# CDR2 changes in a nanobody against a ribonuclease P protein

The surface covered by the nanobody comprised the end of one helix, the loop following it, and the largely nonpolar side of a second helix running toward the C-terminus. It belonged to the ribonuclease P protein component from Micrococcales. No experimental measurements were used: all structures and binding effects were computational predictions.

Target sequence: MLRGSRDGRRRRRAGTPFLVVHVSVPAVSATDDASSPCPRVGLVVSRAVGNAVVRNRTSRRLRSLVRERLKDLPDGTDLVVRALPPAAAASTQQLAGALDEGLARVMERVA

Starting nanobody sequence: QVQLVESGGGLVQPGRSLRLSCAASGYTISTKSMAWYRQAPGKQRELVASISVYLKTKYADSVKGRFTISRDNGKNTVYLQMNSLKPEDTAVYYCNVDGTDYWGQGTQVTVSS

The two are predicted to dock like this:
């Protein structure tokens, strides 16, 4: 998904204490209003975050937070959010804050 | 006190360009969607362009390909680049914070030979 740049897409990432946000967007002139619909989202929650119960909970929490923000992401955006081990013990407010900080930084840089 | 100040309007010939600016004070725009509207005499105010907090843009069909909305959160400012201007673009252009009654005073754009 984020491998290579053959398609002309612009890619950026931003790290926070709880998660890393990766974004890939189309080249500026490649996207019209008739182009790709919704942003595509991936979550990465590895074994370093915890056992299966912890990982599933972490995934559900992050998925919910990301879903609330999809309406604000440009069409054709590929978003990958990777949980870091501290995410398992983070409050929802901490995860939301980290997600918003990461999104703000990457989206400003791809602009 | 929230203040939105539009600038950059004027009288231009068809086919020329203008860049509108909307500077905000007393309000941080970085967490809100922003929009440009326009109103011609005797017409209803219409959405021209909007831009989300993460730079998702929308345009009226009549301006697609000619106008570009952008934002600079560091300067607390929103822009509208208007290329290939036509007489039908003549209107007062207003800046708005989405979901609020915060509006600027407007800036006149007149496209005429």
């Amino acid at each position: 998904m984020l491998r290579g740049s053959r398609d002309g897409r612009r890619r950026r990432r931003a790290g926070t204490p709880f998660l890393v946000v990766h974004v890939s967007v189309p080249a500026v002139s490649a996207t019209d209003d008739a182009s790709s619909p919704c942003p595509r989202v991936g979550l990465v929650v590895s074994r370093a975050v915890g056992n299966a119960v912890v990982r599933n909970r972490t995934s559900r929490r992050l998925r919910s937070l990301v879903r609330e923000r999809l309406k604000d992401l440009p069409d054709g955006t590929d978003l990958v959010v990777r949980a870091l081990p501290p995410a398992a013990a983070a409050s929802t407010q901490q995860l939301a804050g980290a997600l918003d900080e990461g999104l703000a930084r990457v989206m400003e840089r791809v602009a | 006190q929230v203040q939105l100040v539009e600038s950059g309007g004027g009288l231009v010939q068809p086919g020329r360009s203008l860049r509108l600016s909307c500077a905000a004070s007393g309000y941080t725009i970085s967490t809100k969607s922003m929009a440009w509207y326009r109103q011609a005499p005797g017409k209803q105010r219409e959405l021209v362009a909007s831009i989300s907090v993460y730079l998702k843009t929308k345009y009226a069909d009549s301006v697609k390909g000619r106008f570009t909305i952008s934002r600079d959160n560091g300067k607390n400012t929103v822009y509208l680049q208007m290329n290939s201007l036509k007489p039908e673009d003549t209107a007062v252009y207003y800046c708005n914070v989405d979901g609020t009654d915060y509006w600027g005073q407007g800036t006149q754009v007149t496209v005429s030979s």

Residues were numbered sequentially along each chain, without an antibody numbering scheme. The starting binder met the target through CDR2. Its Ser52 formed a hydrogen bond to the backbone of target Asp72, and both Ser52 and Val53 rested against that residue. Binder Tyr54 lay against target Asp72, Leu73, Leu103, Ala104 and Met107. Binder Leu55 touched target Ala111, while Lys56 lay along target Leu73 and Pro74.

Each variant was compared with the parent sequence, the best design up to that point, which was initially the starting nanobody.

## Position 55 at the target's C-terminus

For p.Leu55Glu, predicted binding to the target was lower. The binder's leucine had touched target Ala111, and the variant could not be placed with confidence. A carboxylate would probably be a poor partner for the nonpolar side chains here, particularly with target Glu108 nearby.

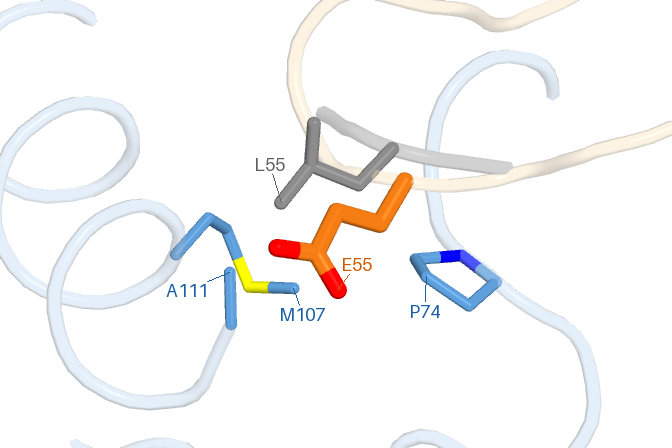
The p.Leu55Glu variant is laid onto the parent's pose near target Pro74, Met107 and Ala111, with the old side chain gray, the new one orange and target residues blue. The close-ups each come from a single predicted structure, whose polar contacts are dashed; the description keeps to bonds found in a majority of the models.

The change p.Leu55Ala was expected to leave the binder attached less tightly. No reliable pose was obtained. Alanine kept the position nonpolar, but its methyl group may have been too short to replace the leucine's contact with target Ala111.

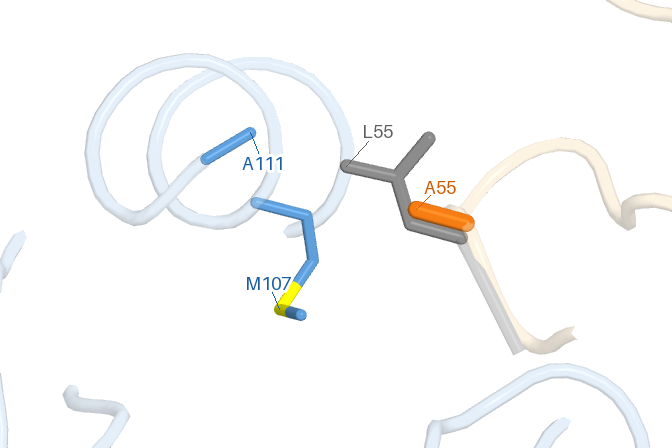
The p.Leu55Ala change is shown beside target Met107 and Ala111.

## Position 53 beside target Asp72

According to the prediction, p.Val53His made the binder worse at holding the target. Binder Val53 had rested on target Asp72, whereas the histidine variant had no dependable placement. A mostly neutral imidazole may have added bulk without offering much attraction to the aspartate.

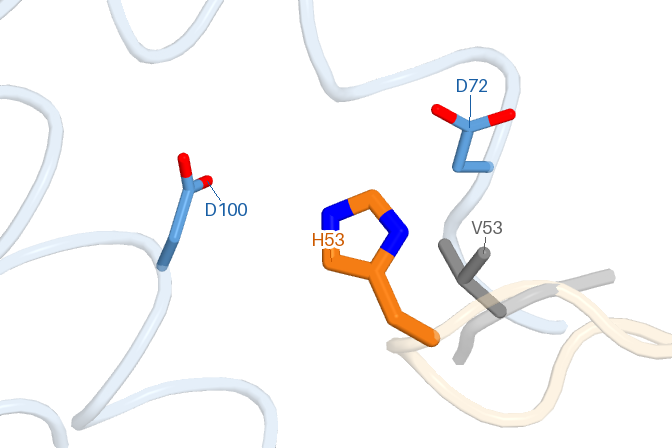
The p.Val53His change is shown with target Asp72 and Asp100.

In simulations of the complex, the p.Val53Thr variant was predicted to bind less favorably than the parent sequence. Threonine resembles valine in shape, with a hydroxyl in place of one methyl group. The pose became uncertain, suggesting that a short polar group did not make up for the nonpolar contact with target Asp72.

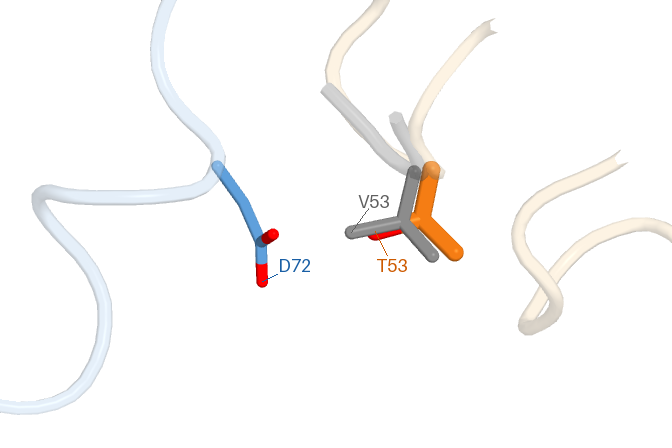
The p.Val53Thr change is shown next to target Asp72.

## Contacts flanking binder Tyr54

For p.Leu55Ile, computed binding was lower. The leucine's contact with target Ala111 gave way to an unresolved binding mode. Since the two isomers are similarly hydrophobic, shape may have mattered: isoleucine branches closer to the backbone.

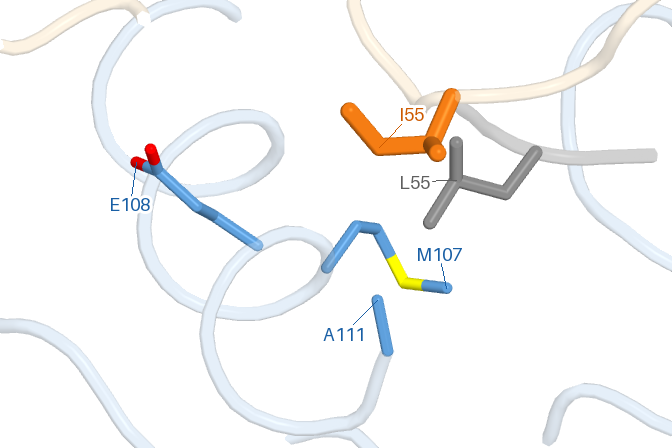
The p.Leu55Ile change is shown near target Met107, Glu108 and Ala111.

The change p.Lys56Leu was expected to loosen the binder's hold. Binder Lys56 had run along target Leu73 and Pro74, and the variant yielded no trustworthy pose. Leucine could in principle suit those neighbors, but it lacked lysine's reach and positive charge beside a loop containing target Asp75.

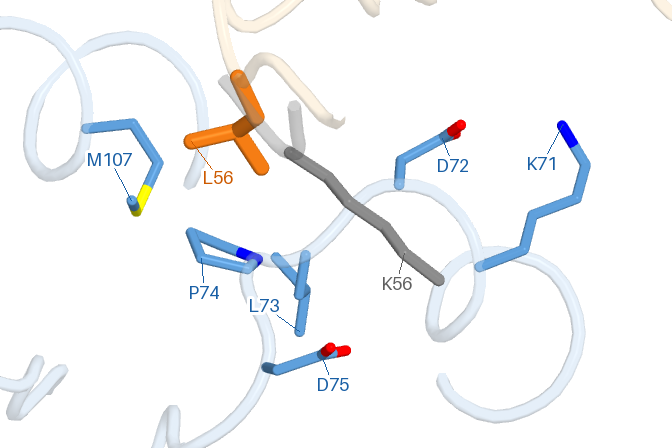
The p.Lys56Leu change is shown with target Lys71 through Asp75 and Met107.

The prediction indicated that p.Leu55Val made the binder worse at holding the target. Its position on the target was uncertain, so no replacement for the Ala111 contact could be identified. Valine is shorter than leucine and, like isoleucine, branches early, which may have limited its reach.

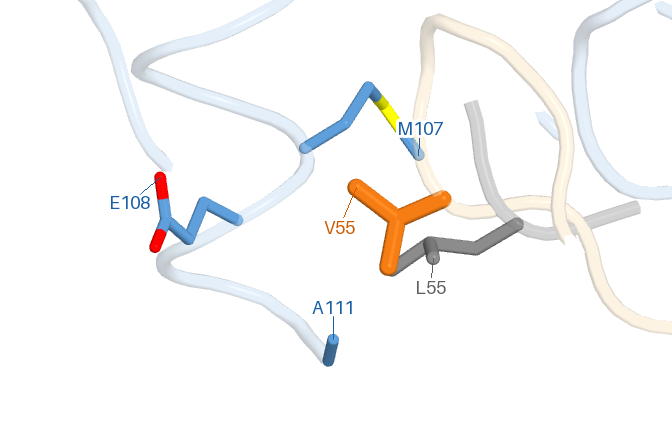
The p.Leu55Val change is shown near target Met107, Glu108 and Ala111.

## The region around target Asp72 and Asp100

In the modelled complex, the p.Ser52Tyr variant was predicted to bind less favorably than the parent sequence. The binder's serine had sat against target Asp72 and hydrogen-bonded to its backbone, while the variant could not be docked reliably. A large ring plausibly obstructed so close an approach.

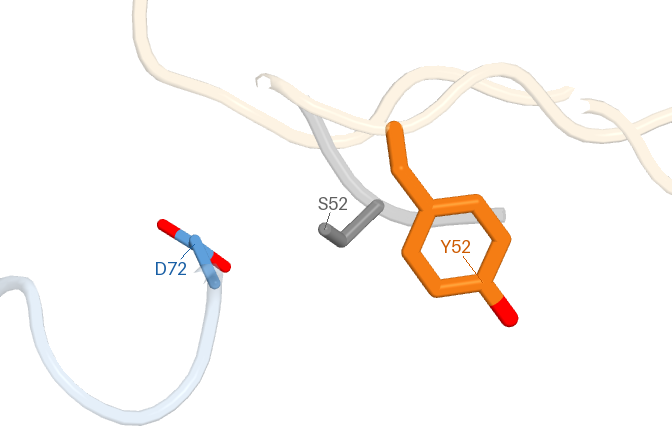
The p.Ser52Tyr change is shown beside target Asp72.

For p.Val53Arg, predicted binding was much higher. Valine had merely rested on target Asp72. Arginine kept that contact and formed salt bridges with target Asp72 and Asp100, linking the two helices, while binder Tyr54 gained contact with target Arg69.

The long, positively charged side chain apparently supplied what histidine and threonine could not. It also approached the like charge of target Arg69, but any repulsion seemed to be outweighed. This variant became the parent sequence.

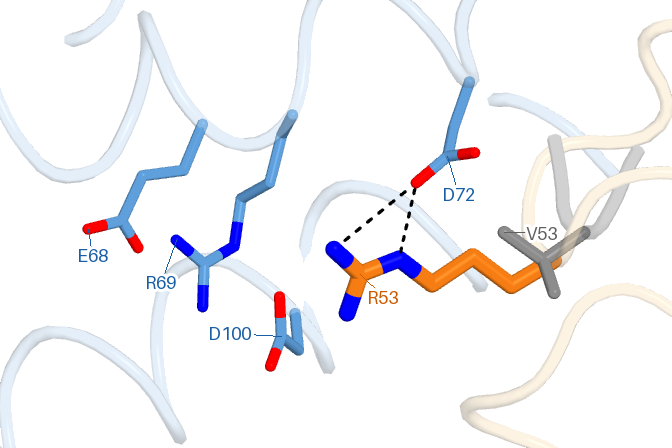
The p.Val53Arg change is shown among target Glu68, Arg69, Asp72 and Asp100.

The change p.Tyr54Phe was expected to leave the binder attached more tightly. In the parent, the binder's tyrosine lay against target Arg69, Asp72, Leu73, Leu103, Ala104 and Met107 and hydrogen-bonded to Asp100. Phenylalanine lost the hydrogen bond and the Met107 contact, but touched Asp100 and retained the other neighbors.

The contacts alone did not explain the gain. One possibility was that burying the hydroxyl cost more than its hydrogen bond returned. The change was carried forward alongside p.Val53Arg.

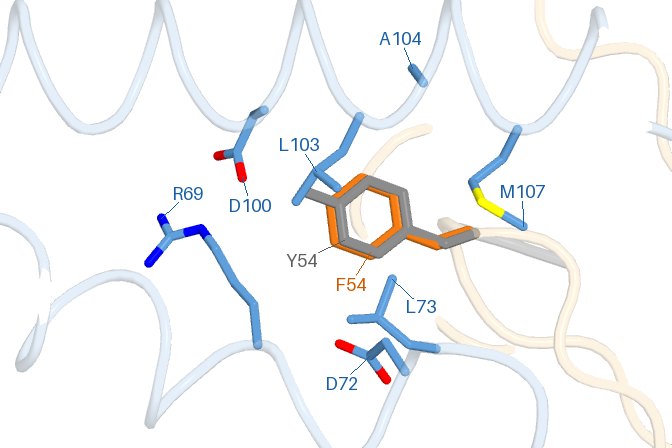
The p.Tyr54Phe change is shown with target Arg69, Asp72, Leu73, Asp100, Leu103, Ala104 and Met107.

According to the prediction, p.Ser52Asp made the binder far worse at holding the target. No credible pose remained to preserve the serine's hydrogen bond to the backbone of target Asp72. Aspartate is larger than serine and would bring a negative charge close to both that backbone and an acidic side chain, probably an unfavorable combination.

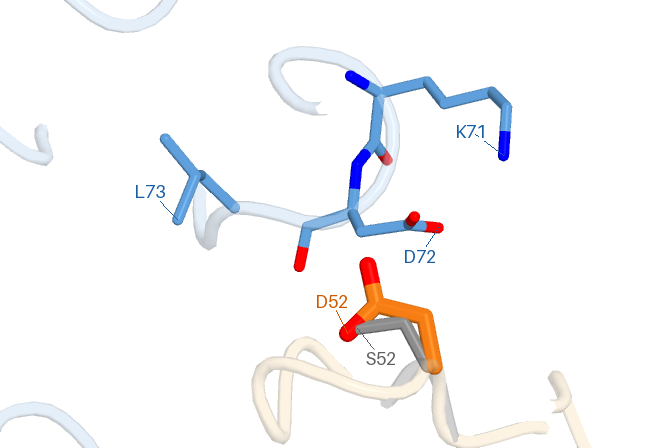
The p.Ser52Asp variant is laid onto the parent's pose beside target Lys71, Asp72 and Leu73.

## CDR2 across the two helices and the loop

In simulations, the p.Leu55Phe variant was predicted to bind about as favorably as the parent sequence. Binder Leu55 by then rested on target Met107, and phenylalanine extended the contact to Glu108 and Ala111. Like charges also drew together: binder Arg53 approached target Lys71, and the binder's own framework Asp72 approached target Glu108. These may have offset the added packing, and the change was not retained.

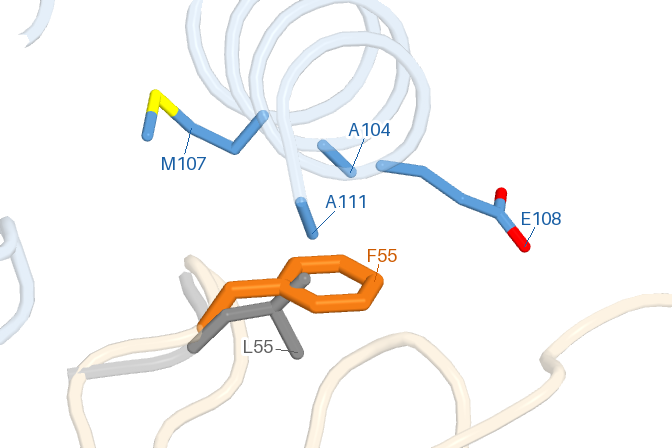
The p.Leu55Phe change is shown against target Ala104, Met107, Glu108 and Ala111.

For p.Arg53Tyr, computed binding was much lower. The binder's arginine had formed salt bridges with target Asp72 and Asp100, and without it the complex had no well-defined arrangement. Tyrosine can donate a hydrogen bond, but a neutral hydroxyl was evidently a poor substitute for a positive charge between the carboxylates.

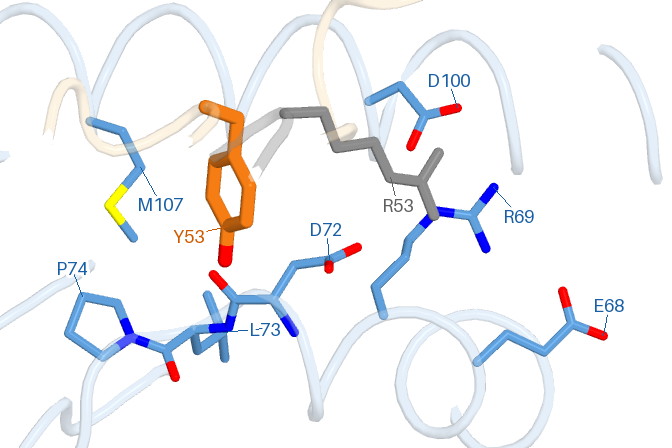
The p.Arg53Tyr change is shown with nearby target residues including Glu68, Arg69, Asp72 and Asp100.

The change p.Arg53Trp was expected to leave the binder attached far less tightly. Again, no dependable pose emerged. Tryptophan offered bulk and an indole NH but could not form the salt bridges to target Asp72 and Asp100. Together with the tyrosine result, this suggested that arginine's advantage came from charge and flexible reach more than from size.

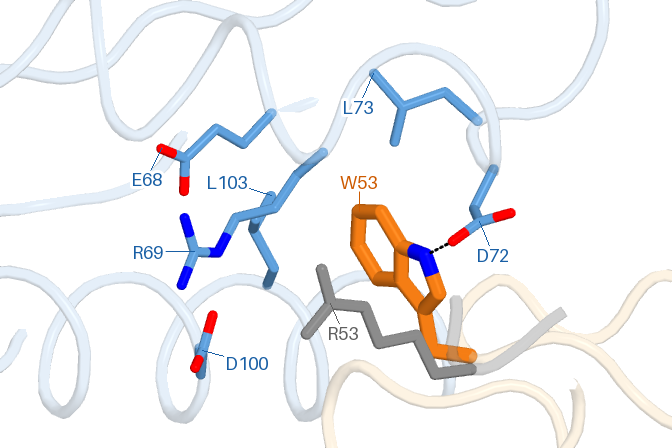
The p.Arg53Trp change is shown with target Glu68, Arg69, Asp72, Leu73, Asp100 and Leu103.

According to the prediction, p.Lys56Leu, now made in the parent containing Arg53 and Phe54, left the binder far worse at holding the target. Leucine preserved the lysine's packing against target Asp72, Leu73 and Pro74, but lost the salt bridge that Lys56 made with target Asp75 in this parent. Binder Phe54 also lost contact with target Ala104, and binder Arg53 moved near the like charge of target Lys71. Nonpolar contact alone therefore seemed insufficient, and the lysine may have helped to orient the whole of CDR2.

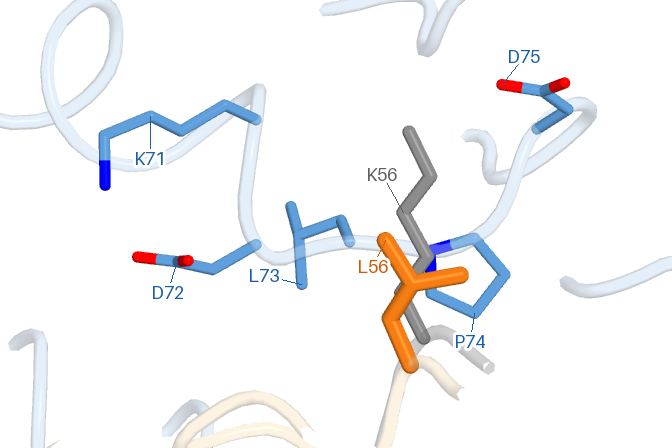
The p.Lys56Leu change is shown along target Lys71, Asp72, Leu73, Pro74 and Asp75.

In simulations of the complex, the p.Leu55Trp variant was predicted to bind more favorably than the parent sequence. Where leucine had touched only target Met107, the indole spread across Ala104, Met107, Glu108 and Ala111. The like-charge approaches seen with phenylalanine recurred, between binder Arg53 and target Lys71 and between binder Asp72 and target Glu108.

Unlike phenylalanine, however, tryptophan reached target Ala104, and its broader surface plausibly tipped the balance. The variant became the parent sequence, now carrying p.Val53Arg/p.Tyr54Phe/p.Leu55Trp.

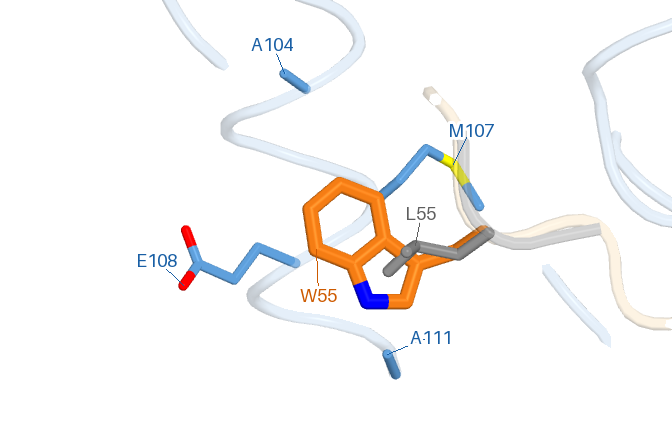
The p.Leu55Trp change is shown against target Ala104, Met107, Glu108 and Ala111.

## Positions 54 and 52 near target Leu73

For p.Phe54Ile, predicted binding was much lower. The binder's phenyl ring had contacted target Arg69, Asp72 and Leu73 on one side and Asp100, Leu103 and Ala104 on the other. The isoleucine variant could not be positioned reliably, suggesting that a shorter, branched side chain could not span this space despite being hydrophobic.

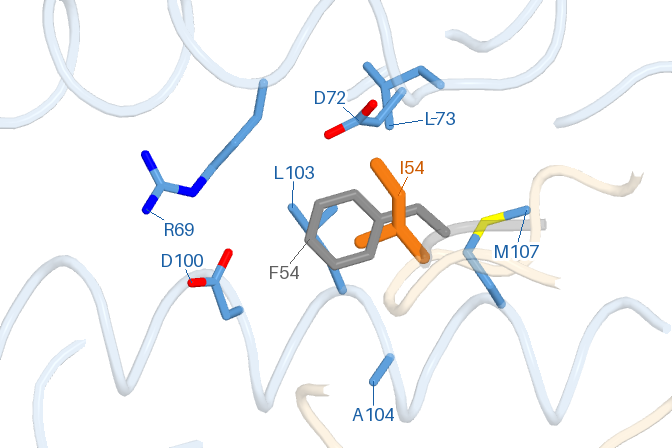
The p.Phe54Ile change is shown among target Arg69, Asp72, Leu73, Asp100, Leu103, Ala104 and Met107.

The change p.Phe54Asn was expected to weaken binding greatly. Asparagine still touched target Asp72 and Leu73 but lost the ring's contacts with Arg69, Asp100, Leu103 and Ala104. Binder Arg53 no longer lay near target Lys71, yet any relief of repulsion did not compensate. The small polar amide appeared unable to fill the site or reach the second helix.

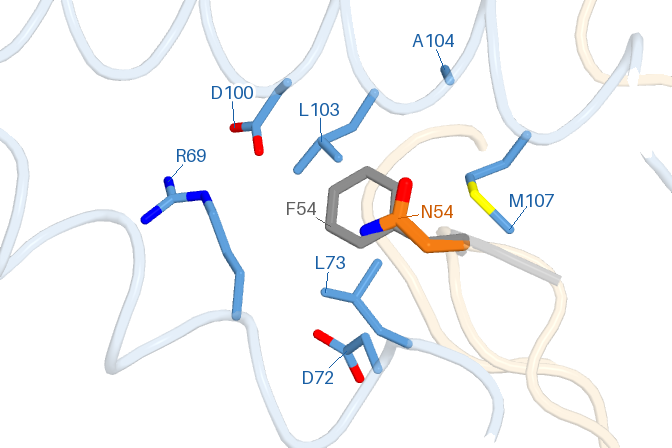
The p.Phe54Asn change is shown among target Arg69, Asp72, Leu73, Asp100, Leu103, Ala104 and Met107.

The prediction indicated that p.Ser52Ile made the binder far worse at holding the target. The serine's close, hydrogen-bonded contact with target Asp72 gave way to an uncertain pose. Aromatic, acidic and aliphatic replacements had thus all fared worse, consistent with a tight space suited to a small polar residue.

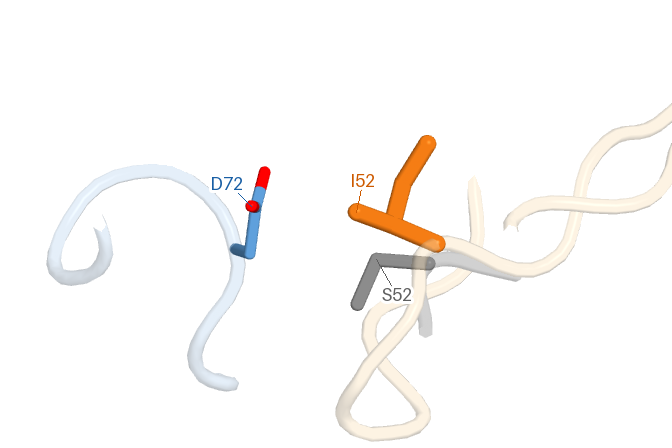
The p.Ser52Ile change is shown beside target Asp72.

## The resulting interface

The best design overall carried p.Val53Arg/p.Tyr54Phe/p.Leu55Trp. It was predicted to bind far better than the starting nanobody, and its interface was modelled with confidence.

Final nanobody sequence: QVQLVESGGGLVQPGRSLRLSCAASGYTISTKSMAWYRQAPGKQRELVASISRFWKTKYADSVKGRFTISRDNGKNTVYLQMNSLKPEDTAVYYCNVDGTDYWGQGTQVTVSS

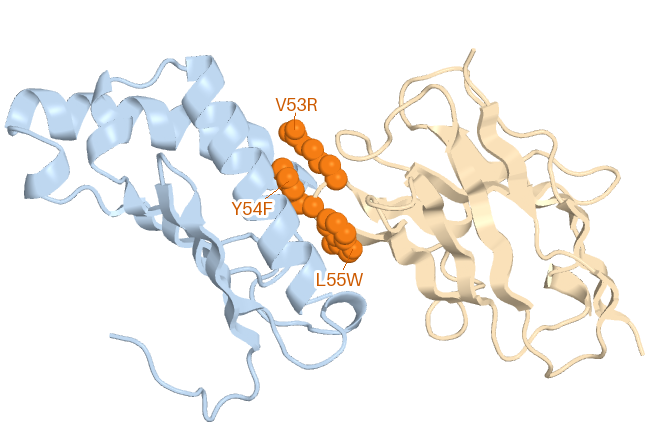
The whole final complex is shown with the target in pale blue, the binder in pale orange and the side chains that differ from the start as orange spheres.

## Side chains suited to this surface

The predictions favored an interface carried by binder positions 52 to 56, with aromatic packing flanked by positive charges. Arginine at 53, paired with target Asp72 and Asp100, gave the largest predicted gain. Position 54 called for an aromatic ring between target Leu73 and Leu103, with phenylalanine preferred to tyrosine. At 55, tryptophan was favored for covering the surface from target Ala104 to Ala111, whereas phenylalanine only matched leucine.

Serine was best kept at 52, against the backbone of target Asp72. Lysine was likewise preferred at 56, along target Leu73 and Pro74, although its salt bridge to Asp75 was absent from the final model and may not be its only contribution.

The predictions argued against larger or acidic residues at 52, neutral replacements for arginine at 53, smaller nonaromatic residues at 54, and leucine at 56. At 55 they disfavored acidic, short or early-branching side chains, although these were tested only in the starting nanobody. Some proximity between like charges appeared tolerable when the salt bridges from Arg53 and the aromatic packing were in place.